The starting design was a nanobody of 112 residues, set against a bacterial peptide-methionine (R)-S-oxide reductase, an enzyme that repairs oxidized methionine. All structures and effects on binding described here came from computational prediction, and none was measured.

Target sequence: MFNRKPIGTTASADATGVYCCSSCSAALFEAHTKFDSGTGYPSFWAAMPERVEERLLTTYGQERTQVRCASCGAHLGHRFADERTPSAVRYCIRDDAIHARKPA

Starting nanobody: EVQLVESGGGLVQAGGSLRLSCVASGIGSTLDFMAWYRQPPGNERDWVATIIGSFIGYADSVKGRFTVSRDNAKNTLYLQMNSLEPEDTATYYCWDQRKKIWGQGTLVTVSS

This is the structural model for those sequences.
């Protein structure tokens, strides 16, 4: 059984890369903030400073926080409240909206 | 308006120690979701450490040598840096995630 980092414990920098926007290659999320949320989507508990825009939207009468690339405006996914994480939020990101970049 | 001001940088010999301070001023400053980043000469800013409430996380490159702490009465975030190496040479910035602001930075130079 591979060990997963439990949500809500001390985060570690086991991975050193970043996740970049598929549309413009801007760095968006540091790998150390990635976790398995159980949703099947790449999930992060924080974005890199200034790299995403968040917009409150109403869809089907519900409010959701859209997350967009700050550089090019591409839709990335949504941010949800999630008390399991250190930040109390989860960025739930489309798999095809980001790609991993290895550290230099 | 909230402002962050770092201080405590300087020139230090390898193996030495420095303590950086990040003082928050202005109405509404709380320091409850803070981070330290550093920018080595000619490079992008790299994550160093994050503090959120009682949670603290460190980059592998500094773990065991650097310690983050917070004094809410002084509105000050600290970075204690021990066993400094030349590779730690950078401008150090504090980041307030709630307010989305950077400090001005403080230069740390570690000589061999």
């Amino acid at each position: 059984m591979f060990n997963r980092k439990p949500i809500g414990t001390t985060a570690s920098a086991d991975a050193t890369g970043v996740y970049c926007c598929s549309s413009c290659s801007a760095a968006l999320f540091e790998a150390h903030t990635k976790f398995d949320s159980g949703t099947g989507y790449p999930s992060f508990w924080a974005a890199m400073p200034e790299r995403v825009e968040e917009r409150l939207l109403t869809t089907y009468g519900q409010e959701r926080t859209q997350v967009r690339c700050a550089s090019c405006g591409a839709h990335l996914g949504h941010r949800f409240a999630d008390e399991r994480t250190p930040s109390a939020v989860r960025y739930c990101i489309r798999d095809d909206a980001i790609h991993a970049r290895k550290p230099a | 308006e909230v402002q962050l001001v770092e201080s405590g940088g300087g020139l230090v010999q390898a193996g030495g120690s420095l303590r950086l301070s990040c003082v928050a001023s202005g109405i509404g400053s709380t320091l409850d979701f803070m981070a330290w980043y550093r920018q080595p000469p000619g490079n992008e800013r790299d994550w160093v450490a994050t503090i959120i409430g009682s949670f603290i996380g460190y980059a592998d490159s500094v773990k065991g040598r650097f310690t983050v702490s917070r004094d809410n009465a002084k509105n000050t975030l600290y970075l204690q840096m021990n066993s400094l190496e030349p590779e730690d040479t950078a401008t150090y910035y504090c980041w307030d995630q709630r307010k989305k602001i950077w400090g001005q930075g403080t230069l740390v130079t570690v000589s061999s």

Residues are numbered sequentially along each chain, without an antibody numbering scheme. The nanobody met the target with both its CDR loops and its framework. F33 in CDR1 lay against the target's S87. In CDR2, I52 touched the target's W45, P86 and S87, while F55 touched T9, W45 and P86. W95 in CDR3 and the framework residues Y37 and W102 gathered around the target's P49. W95 also reached the target's E50, with which W102 formed a hydrogen bond. Framework W47 rested against the target's strand residue E30 and helix residue H32.

Each design was made by replacing nanobody residues in the best design so far, the incumbent, and was then compared with it.

## Design 1: Q97H

Q97H, in CDR3, gave a better predicted binder than the starting design. The glutamine had made no consistent contact, whereas the histidine grazed the target's A46 and A47. Elsewhere, nanobody F33 gained contact with the target's W45. A flat imidazole ring can lie against small residues such as alanine, but the touch was light, so some of the benefit may have come indirectly through F33. This design became the incumbent.

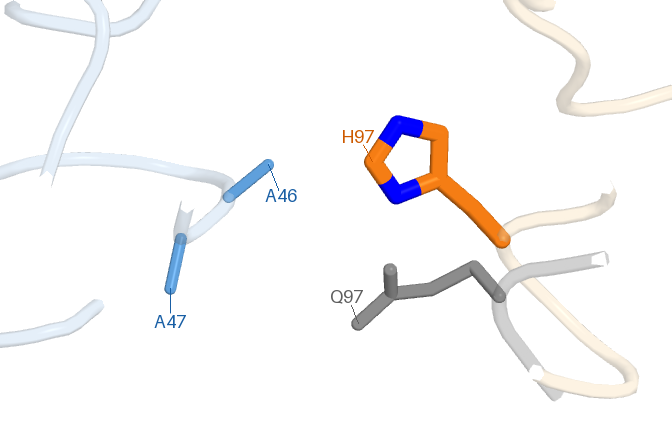
Q97H beside the target's A46 and A47, with the old side chain in gray, the new one in orange and target residues in blue. Each close-up shows one of several predicted models, with close polar atoms joined by dashes; a bond that most other predictions lack is treated as absent in the text.

## Design 2: H97V

Predicted affinity was far lower with H97V. The light contact with the target's A46 and A47 gave way to a complex that could not be modelled with confidence. Losing that contact hardly explains the result, since glutamine had managed without it. Valine branches close to the backbone and lacks a polar group, and either feature may have suited this part of CDR3 poorly. H97 stayed.

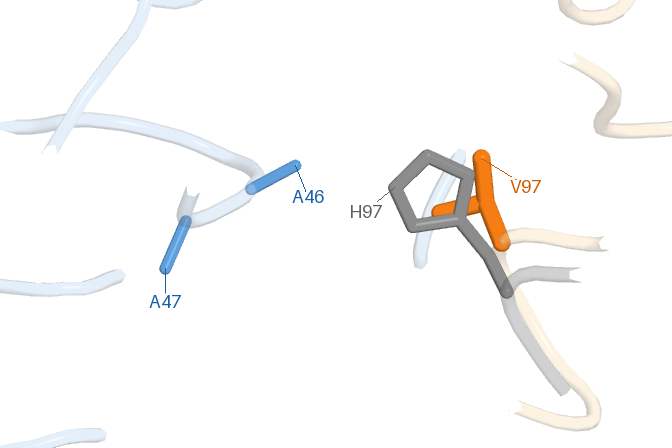
H97V, shown with the target's A46 and A47.

## Design 3: I52L/F55N

The CDR2 pair I52L/F55N made a much poorer predicted binder. In the incumbent, I52 had touched the target's P86 and S87, and F55 had touched its W45. The variant had no reliable placement on the target. Leucine moved the side-chain branch outward, and asparagine put a small polar amide where a ring had met tryptophan. Either could have disturbed the fit, and neither was kept.

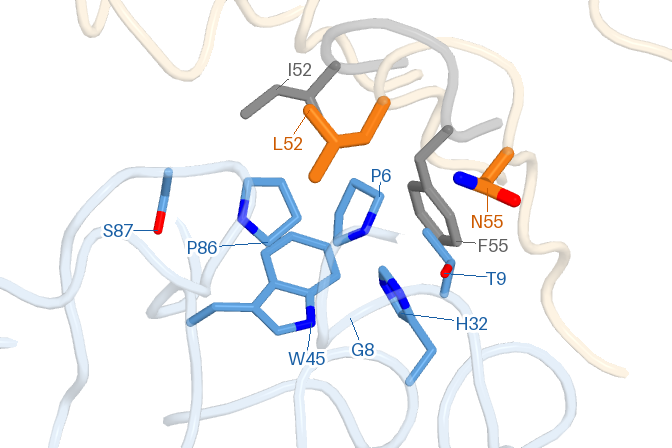
I52L/F55N near the target's W45, P86 and S87.

## Design 4: F33T/W95Y

With F33T in CDR1 and W95Y in CDR3, predicted affinity fell sharply. F33 had covered the target's W45 and S87, and W95 had lain against its P49; afterward, the binding arrangement was uncertain. Both replacements shrank an aromatic side chain and added a hydroxyl, plausibly weakening two parts of the interface at once. Their effects could not be separated, and the incumbent stood.

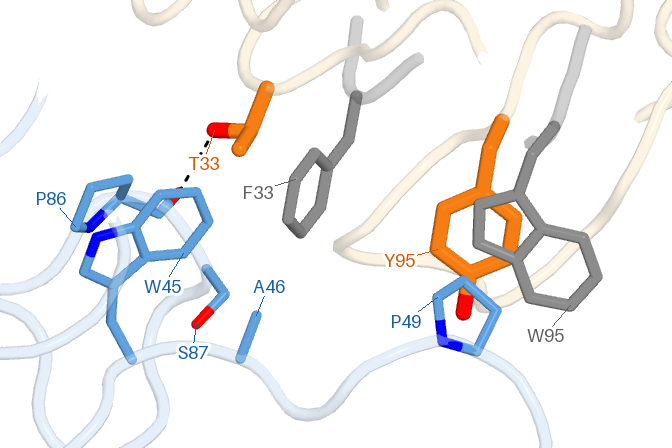
F33T/W95Y with the target's W45, P49 and S87.

## Design 5: F55V/R98Q

Combining F55V in CDR2 with R98Q in CDR3 produced a poorer predicted binder. F55 had rested on the target's W45, and R98 had brushed its S87. Neither new residue kept a persistent contact. Both were shorter than the residues they replaced and probably fell short of the surface, although the share of each in the loss was unknown. Both were discarded.

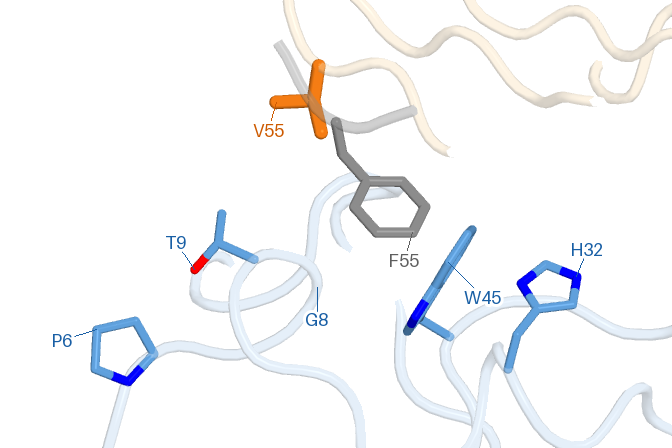
F55V, with the target's P6, T9, H32 and W45 nearby.

## Design 6: I52L/F55L

I52L/F55L was a far poorer predicted binder than the incumbent. No dependable complex emerged to replace the contacts of I52 with the target's P86 and S87, or of F55 with its W45. Unlike design 3, this pair kept both positions hydrophobic. Nonpolar character alone was therefore insufficient, which suggested that shape mattered at one or both positions. The incumbent was unchanged.

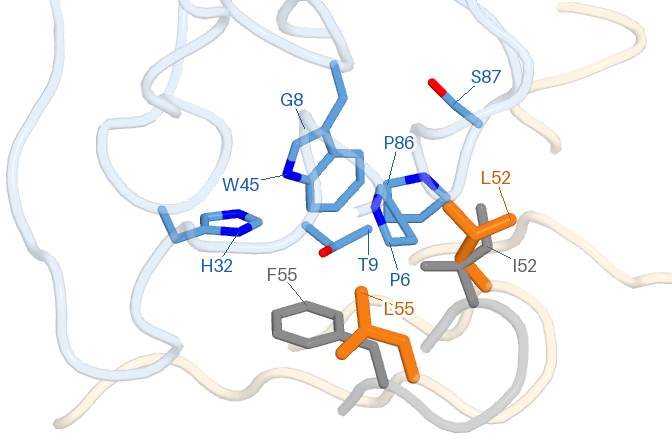
I52L/F55L alongside the target's W45, P86 and S87.

## Design 7: F33Y/F55M

Predicted affinity dropped steeply for F33Y/F55M. Both phenylalanines had touched the target's W45, with F33 also reaching S87, and the variant could not be placed convincingly. Tyrosine adds a hydroxyl that needs room and a hydrogen-bond partner, while methionine trades a rigid ring for a flexible chain. These usually mild replacements were not tolerated together, and both phenylalanines remained.

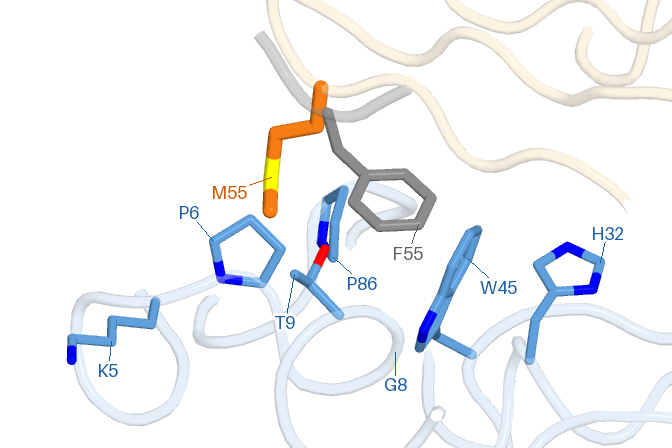
F55M, with the variant laid onto the earlier design's pose, near the target's T9, W45 and P86.

## Design 8: I52V

I52V raised predicted affinity. The valine kept contact with the target's P86 but no longer reached S87. Meanwhile, nanobody R98 formed a hydrogen bond to the backbone of that serine, and nanobody K100 formed a salt bridge with the target's E54. Valine retains the beta branch of isoleucine with one carbon fewer, so the trimming may have let the nanobody settle into a position that allowed these polar contacts. The new incumbent carried Q97H/I52V.

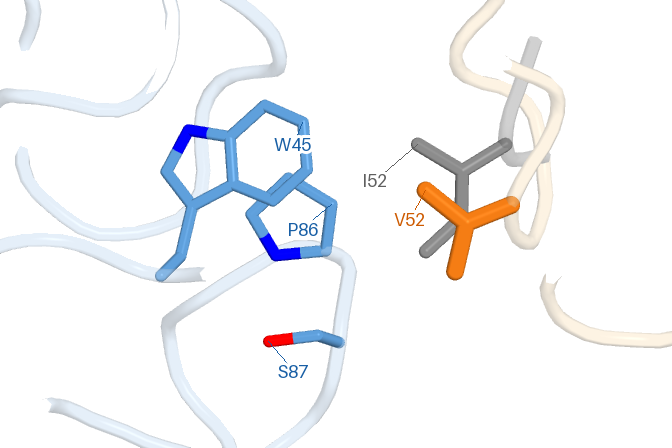
I52V beside the target's W45, P86 and S87.

## Design 9: W95L

The single replacement W95L gave a much poorer predicted binder. The tryptophan had spanned the target's P49 and E50, and with leucine the model found no trustworthy arrangement. Proline rings stack well against aromatic faces, and leucine, though hydrophobic, offers no such broad, flat surface. That difference probably accounted for the loss. W95 was retained.

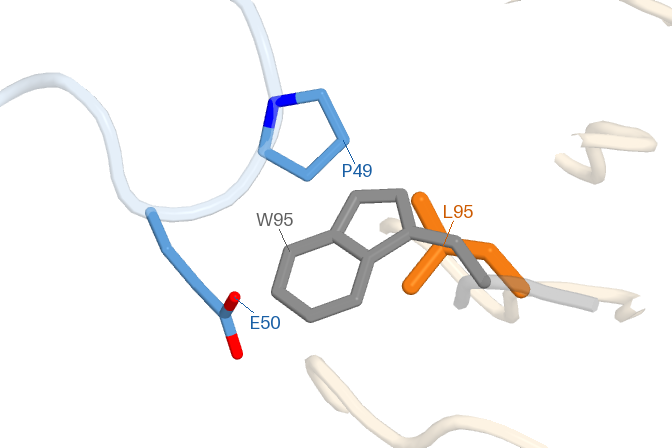
W95L with the target's P49 and E50.

## Design 10: F55N/R98I

F55N/R98I lowered predicted affinity greatly. In this incumbent, F55 had touched the target's T10, W45 and P86, but asparagine only skimmed P86. Isoleucine at 98, whose side chain cannot donate a hydrogen bond, lost the link to the target's S87 backbone and found no lasting substitute. The nanobody also shifted on the target, perhaps because nonpolar and polar contacts were lost together. Neither replacement was carried forward.

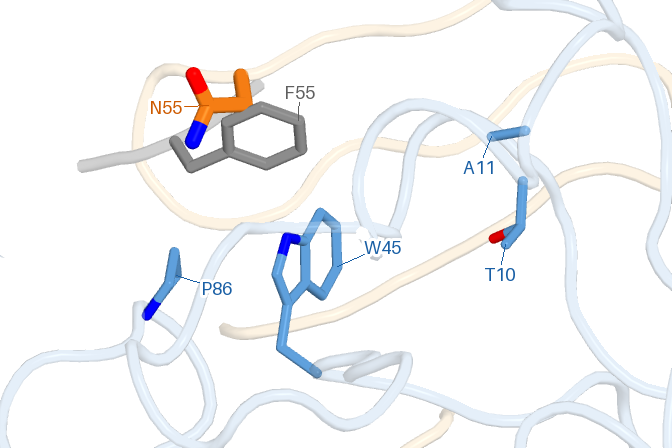
F55N near the target's T10, W45 and P86.

## Design 11: V52L/F55V

A far poorer predicted binder resulted from V52L/F55V. V52 had met the target's P86, and F55 its T10, W45 and P86, but the variant's position was unresolved. F55V had still allowed a modelled complex in design 5, which cast suspicion on leucine at 52. The backgrounds differed, however, so the comparison was only suggestive. The incumbent held.

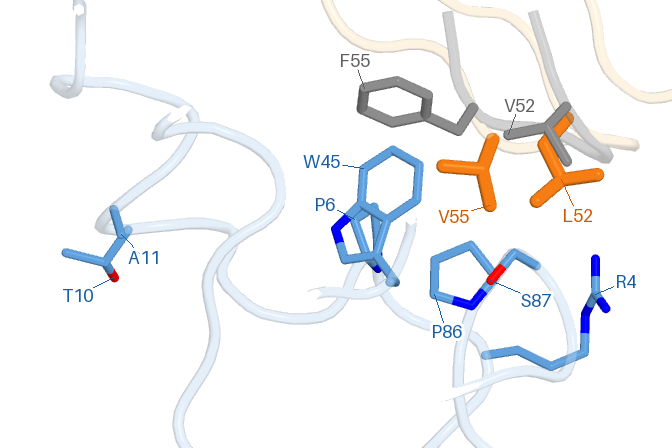
V52L/F55V with the target's T10, W45, P86 and S87.

## Design 12: W95A

Predicted affinity was much lower with W95A. Cutting the indole back to a methyl group removed the surface that had covered the target's P49 and E50, and no credible complex was obtained. Together with W95L, this suggested that the site needed the large ring and that smaller aliphatic groups could not stand in for it. The tryptophan stayed.

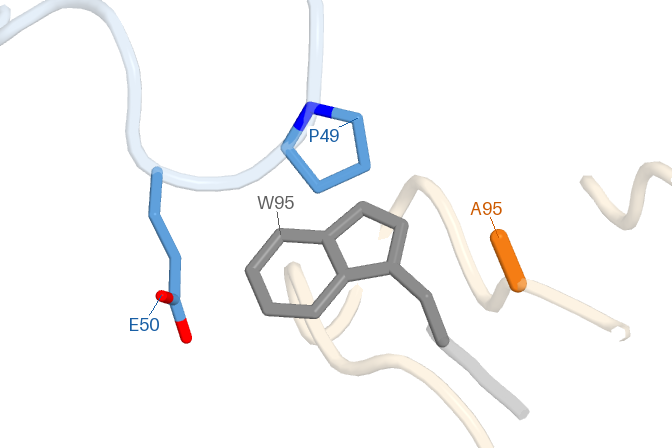
W95A opposite the target's P49 and E50.

## Design 13: V52Q

V52Q made the nanobody a far poorer predicted binder. Valine had presented a compact nonpolar surface to the target's P86, whereas the glutamine variant had no well-defined binding position. A longer side chain ending in an amide probably fitted badly beside the proline ring, which offers no hydrogen-bond partner. V52 was kept.

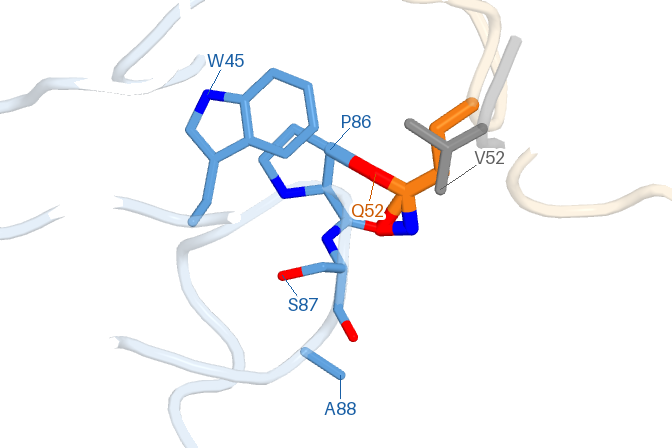
V52Q near the target's W45, P86, S87 and A88.

## Design 14: G28D/V52I

G28D in CDR1, together with V52I, reduced predicted affinity. Position 28 made no regular contact as either glycine or aspartate. Isoleucine touched the target's P86 and regained S87, but nanobody R98 lost its hydrogen bond to the S87 backbone and K100 lost its salt bridge to the target's E54. Nanobody T50 also parted from the target's W45. This largely reversed design 8, pointing to isoleucine as the likely cause, though G28D may have contributed. The incumbent remained.

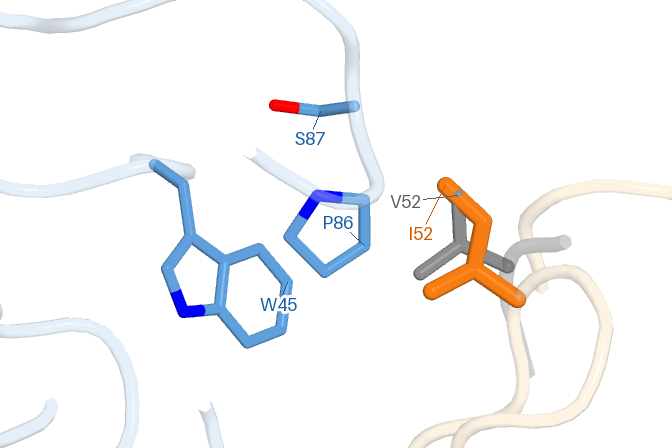
V52I beside the target's W45, P86 and S87.

## Design 15: D32G/G57F

D32G in CDR1 and G57F in CDR2 together gave a better predicted binder. Nanobody position 32 had no stable contact before or after. At 57, where glycine had offered no side chain, phenylalanine lay against the target's T9, H32 and W45. The gain came even though F55 lost contact with that tryptophan and R98 lost its hydrogen bond to the target's S87.

A ring bridging the target's histidine and tryptophan was the most visible explanation. D32G also removed a charge and loosened the backbone, however, and neither replacement was tested alone. Both joined Q97H/I52V in the new incumbent.

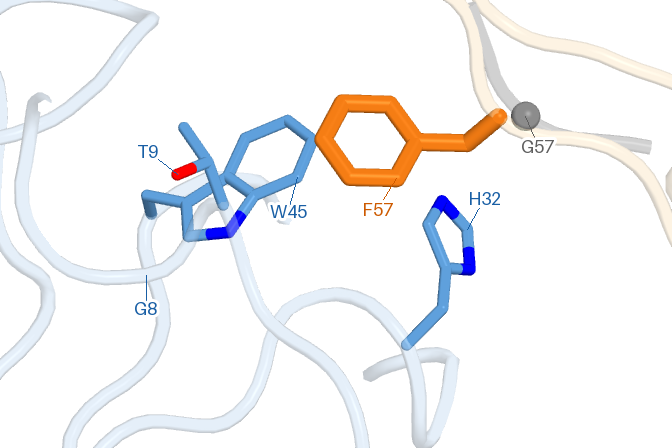
G57F among the target's G8, T9, H32 and W45.

## Design 16: F33V/F57L

Predicted affinity fell a long way with F33V/F57L. Valine at 33 still touched the target's W45 but exchanged S87 for P86. Leucine at 57 left the target's T9, H32 and W45 and touched A13 instead. Other nanobody contacts lapsed too: Y37 with the target's E30, V52 with W45, and W102's nonpolar contact with E50. Removing both rings appeared to loosen the interface well beyond the two positions, and neither replacement was adopted.

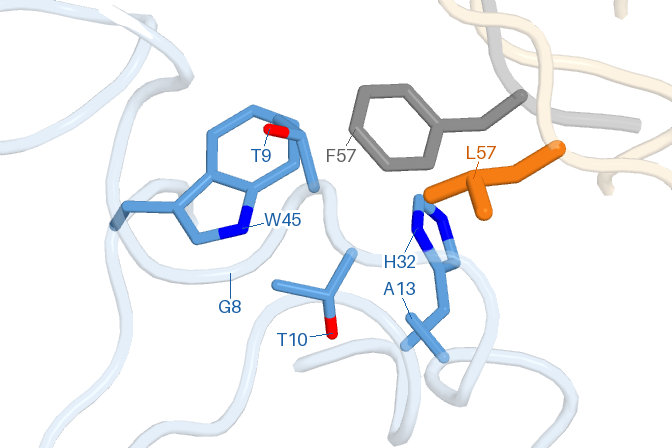
F57L with the target's T9, A13, H32 and W45.

## Design 17: V52L

On its own, V52L yielded a much poorer predicted binder. Leucine kept valine's contacts with the target's W45 and P86 and added S87, so lost contact did not explain the result. Its branch lies farther from the backbone than that of valine or isoleucine, and may have crowded the site or strained CDR2. Leucine could thus have accounted for the losses in designs 3, 6 and 11, leaving those designs weak evidence about position 55. Valine stayed.

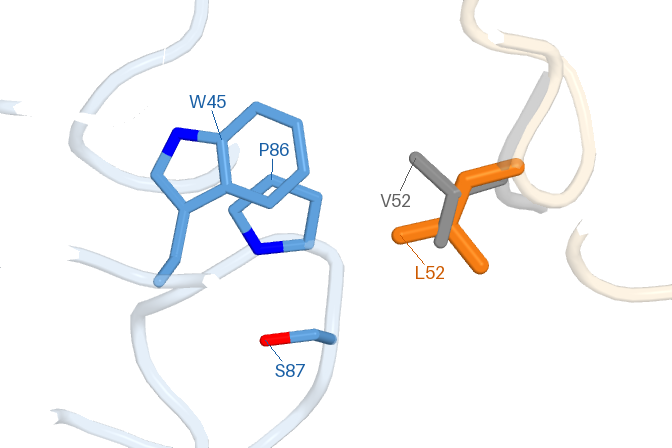
V52L against the target's W45, P86 and S87.

## Design 18: F33R

F33R caused a large fall in predicted affinity. The phenylalanine had lain against the target's W45 and S87, and the arginine variant could not be positioned with any certainty. Arginine can stack on tryptophan, but here it probably brought a flexible, charged group into a space suited to a nonpolar ring. F33 was retained.

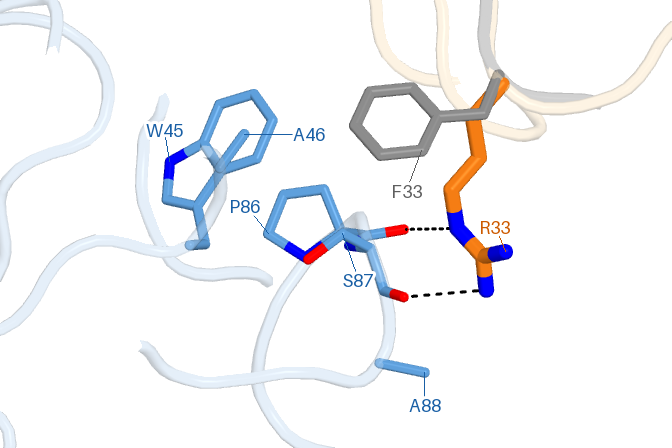
F33R near the target's W45, P86 and S87.

## Design 19: V52N

The V52N variant was a far poorer predicted binder. Asparagine touched the target's P86 and formed a hydrogen bond to its backbone, but lost valine's contact with W45. Nanobody F55 also lost contact with the target's T9. The new bond apparently did not repay the lost nonpolar contact and the cost of taking an amide out of water. The incumbent was kept.

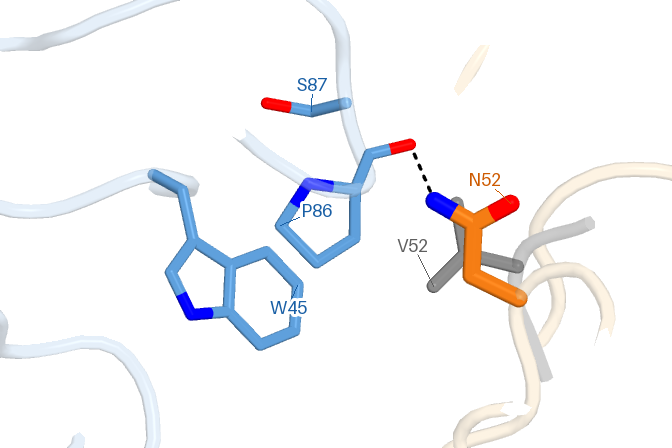
V52N beside the target's W45, P86 and S87.

## What the target wanted

The best design overall was design 15, carrying D32G/I52V/G57F/Q97H. It was a far better predicted binder than the starting nanobody, and its interface was modelled with confidence.

Final nanobody: EVQLVESGGGLVQAGGSLRLSCVASGIGSTLGFMAWYRQPPGNERDWVATIVGSFIFYADSVKGRFTVSRDNAKNTLYLQMNSLEPEDTATYYCWDHRKKIWGQGTLVTVSS

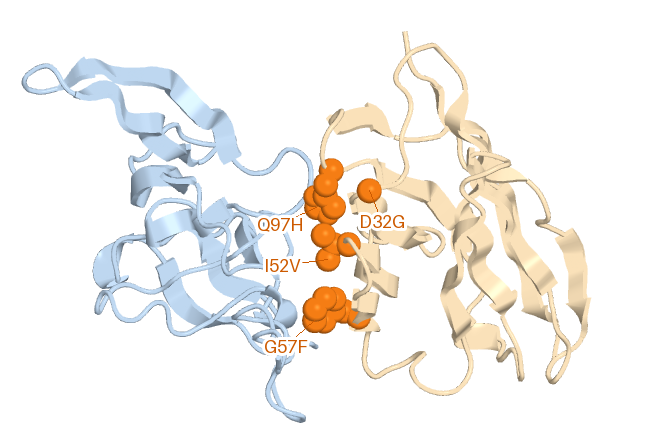
The whole final complex, with the target in pale blue, the nanobody in pale orange and the side chains that differ from the start as orange spheres.

The predictions favored a cluster of nonpolar nanobody side chains around the target's W45. F33 joined that tryptophan to S87, V52 joined it to P86, and F57 joined it to T9 and H32, while F55 lay beside the target's P6 and T9. Position 52 did best with a small, beta-branched residue: valine surpassed isoleucine, and leucine, glutamine and asparagine were all heavily disfavored. Phenylalanine was preferred at 33, 55 and 57, although the evidence at 55 and 57 came only from paired replacements.

Around the target's P49 and E50, the predictions favored tryptophan at nanobody position 95, flanked by W102 and its hydrogen bond to E50. Nanobody Y37 touched P49 and hydrogen-bonded to the target's E30, W47 covered its E30 and H32, and D60 touched its T16; these framework positions were never varied. Histidine was the preferred residue at 97, and glycine at 32 was supported only in combination with F57.

The replacements to avoid, by these predictions, were smaller aliphatic residues at 95, arginine at 33, valine at 97, and larger or polar residues in place of V52. An added contact or hydrogen bond did not raise predicted affinity when the side chain appeared to suit its surroundings poorly.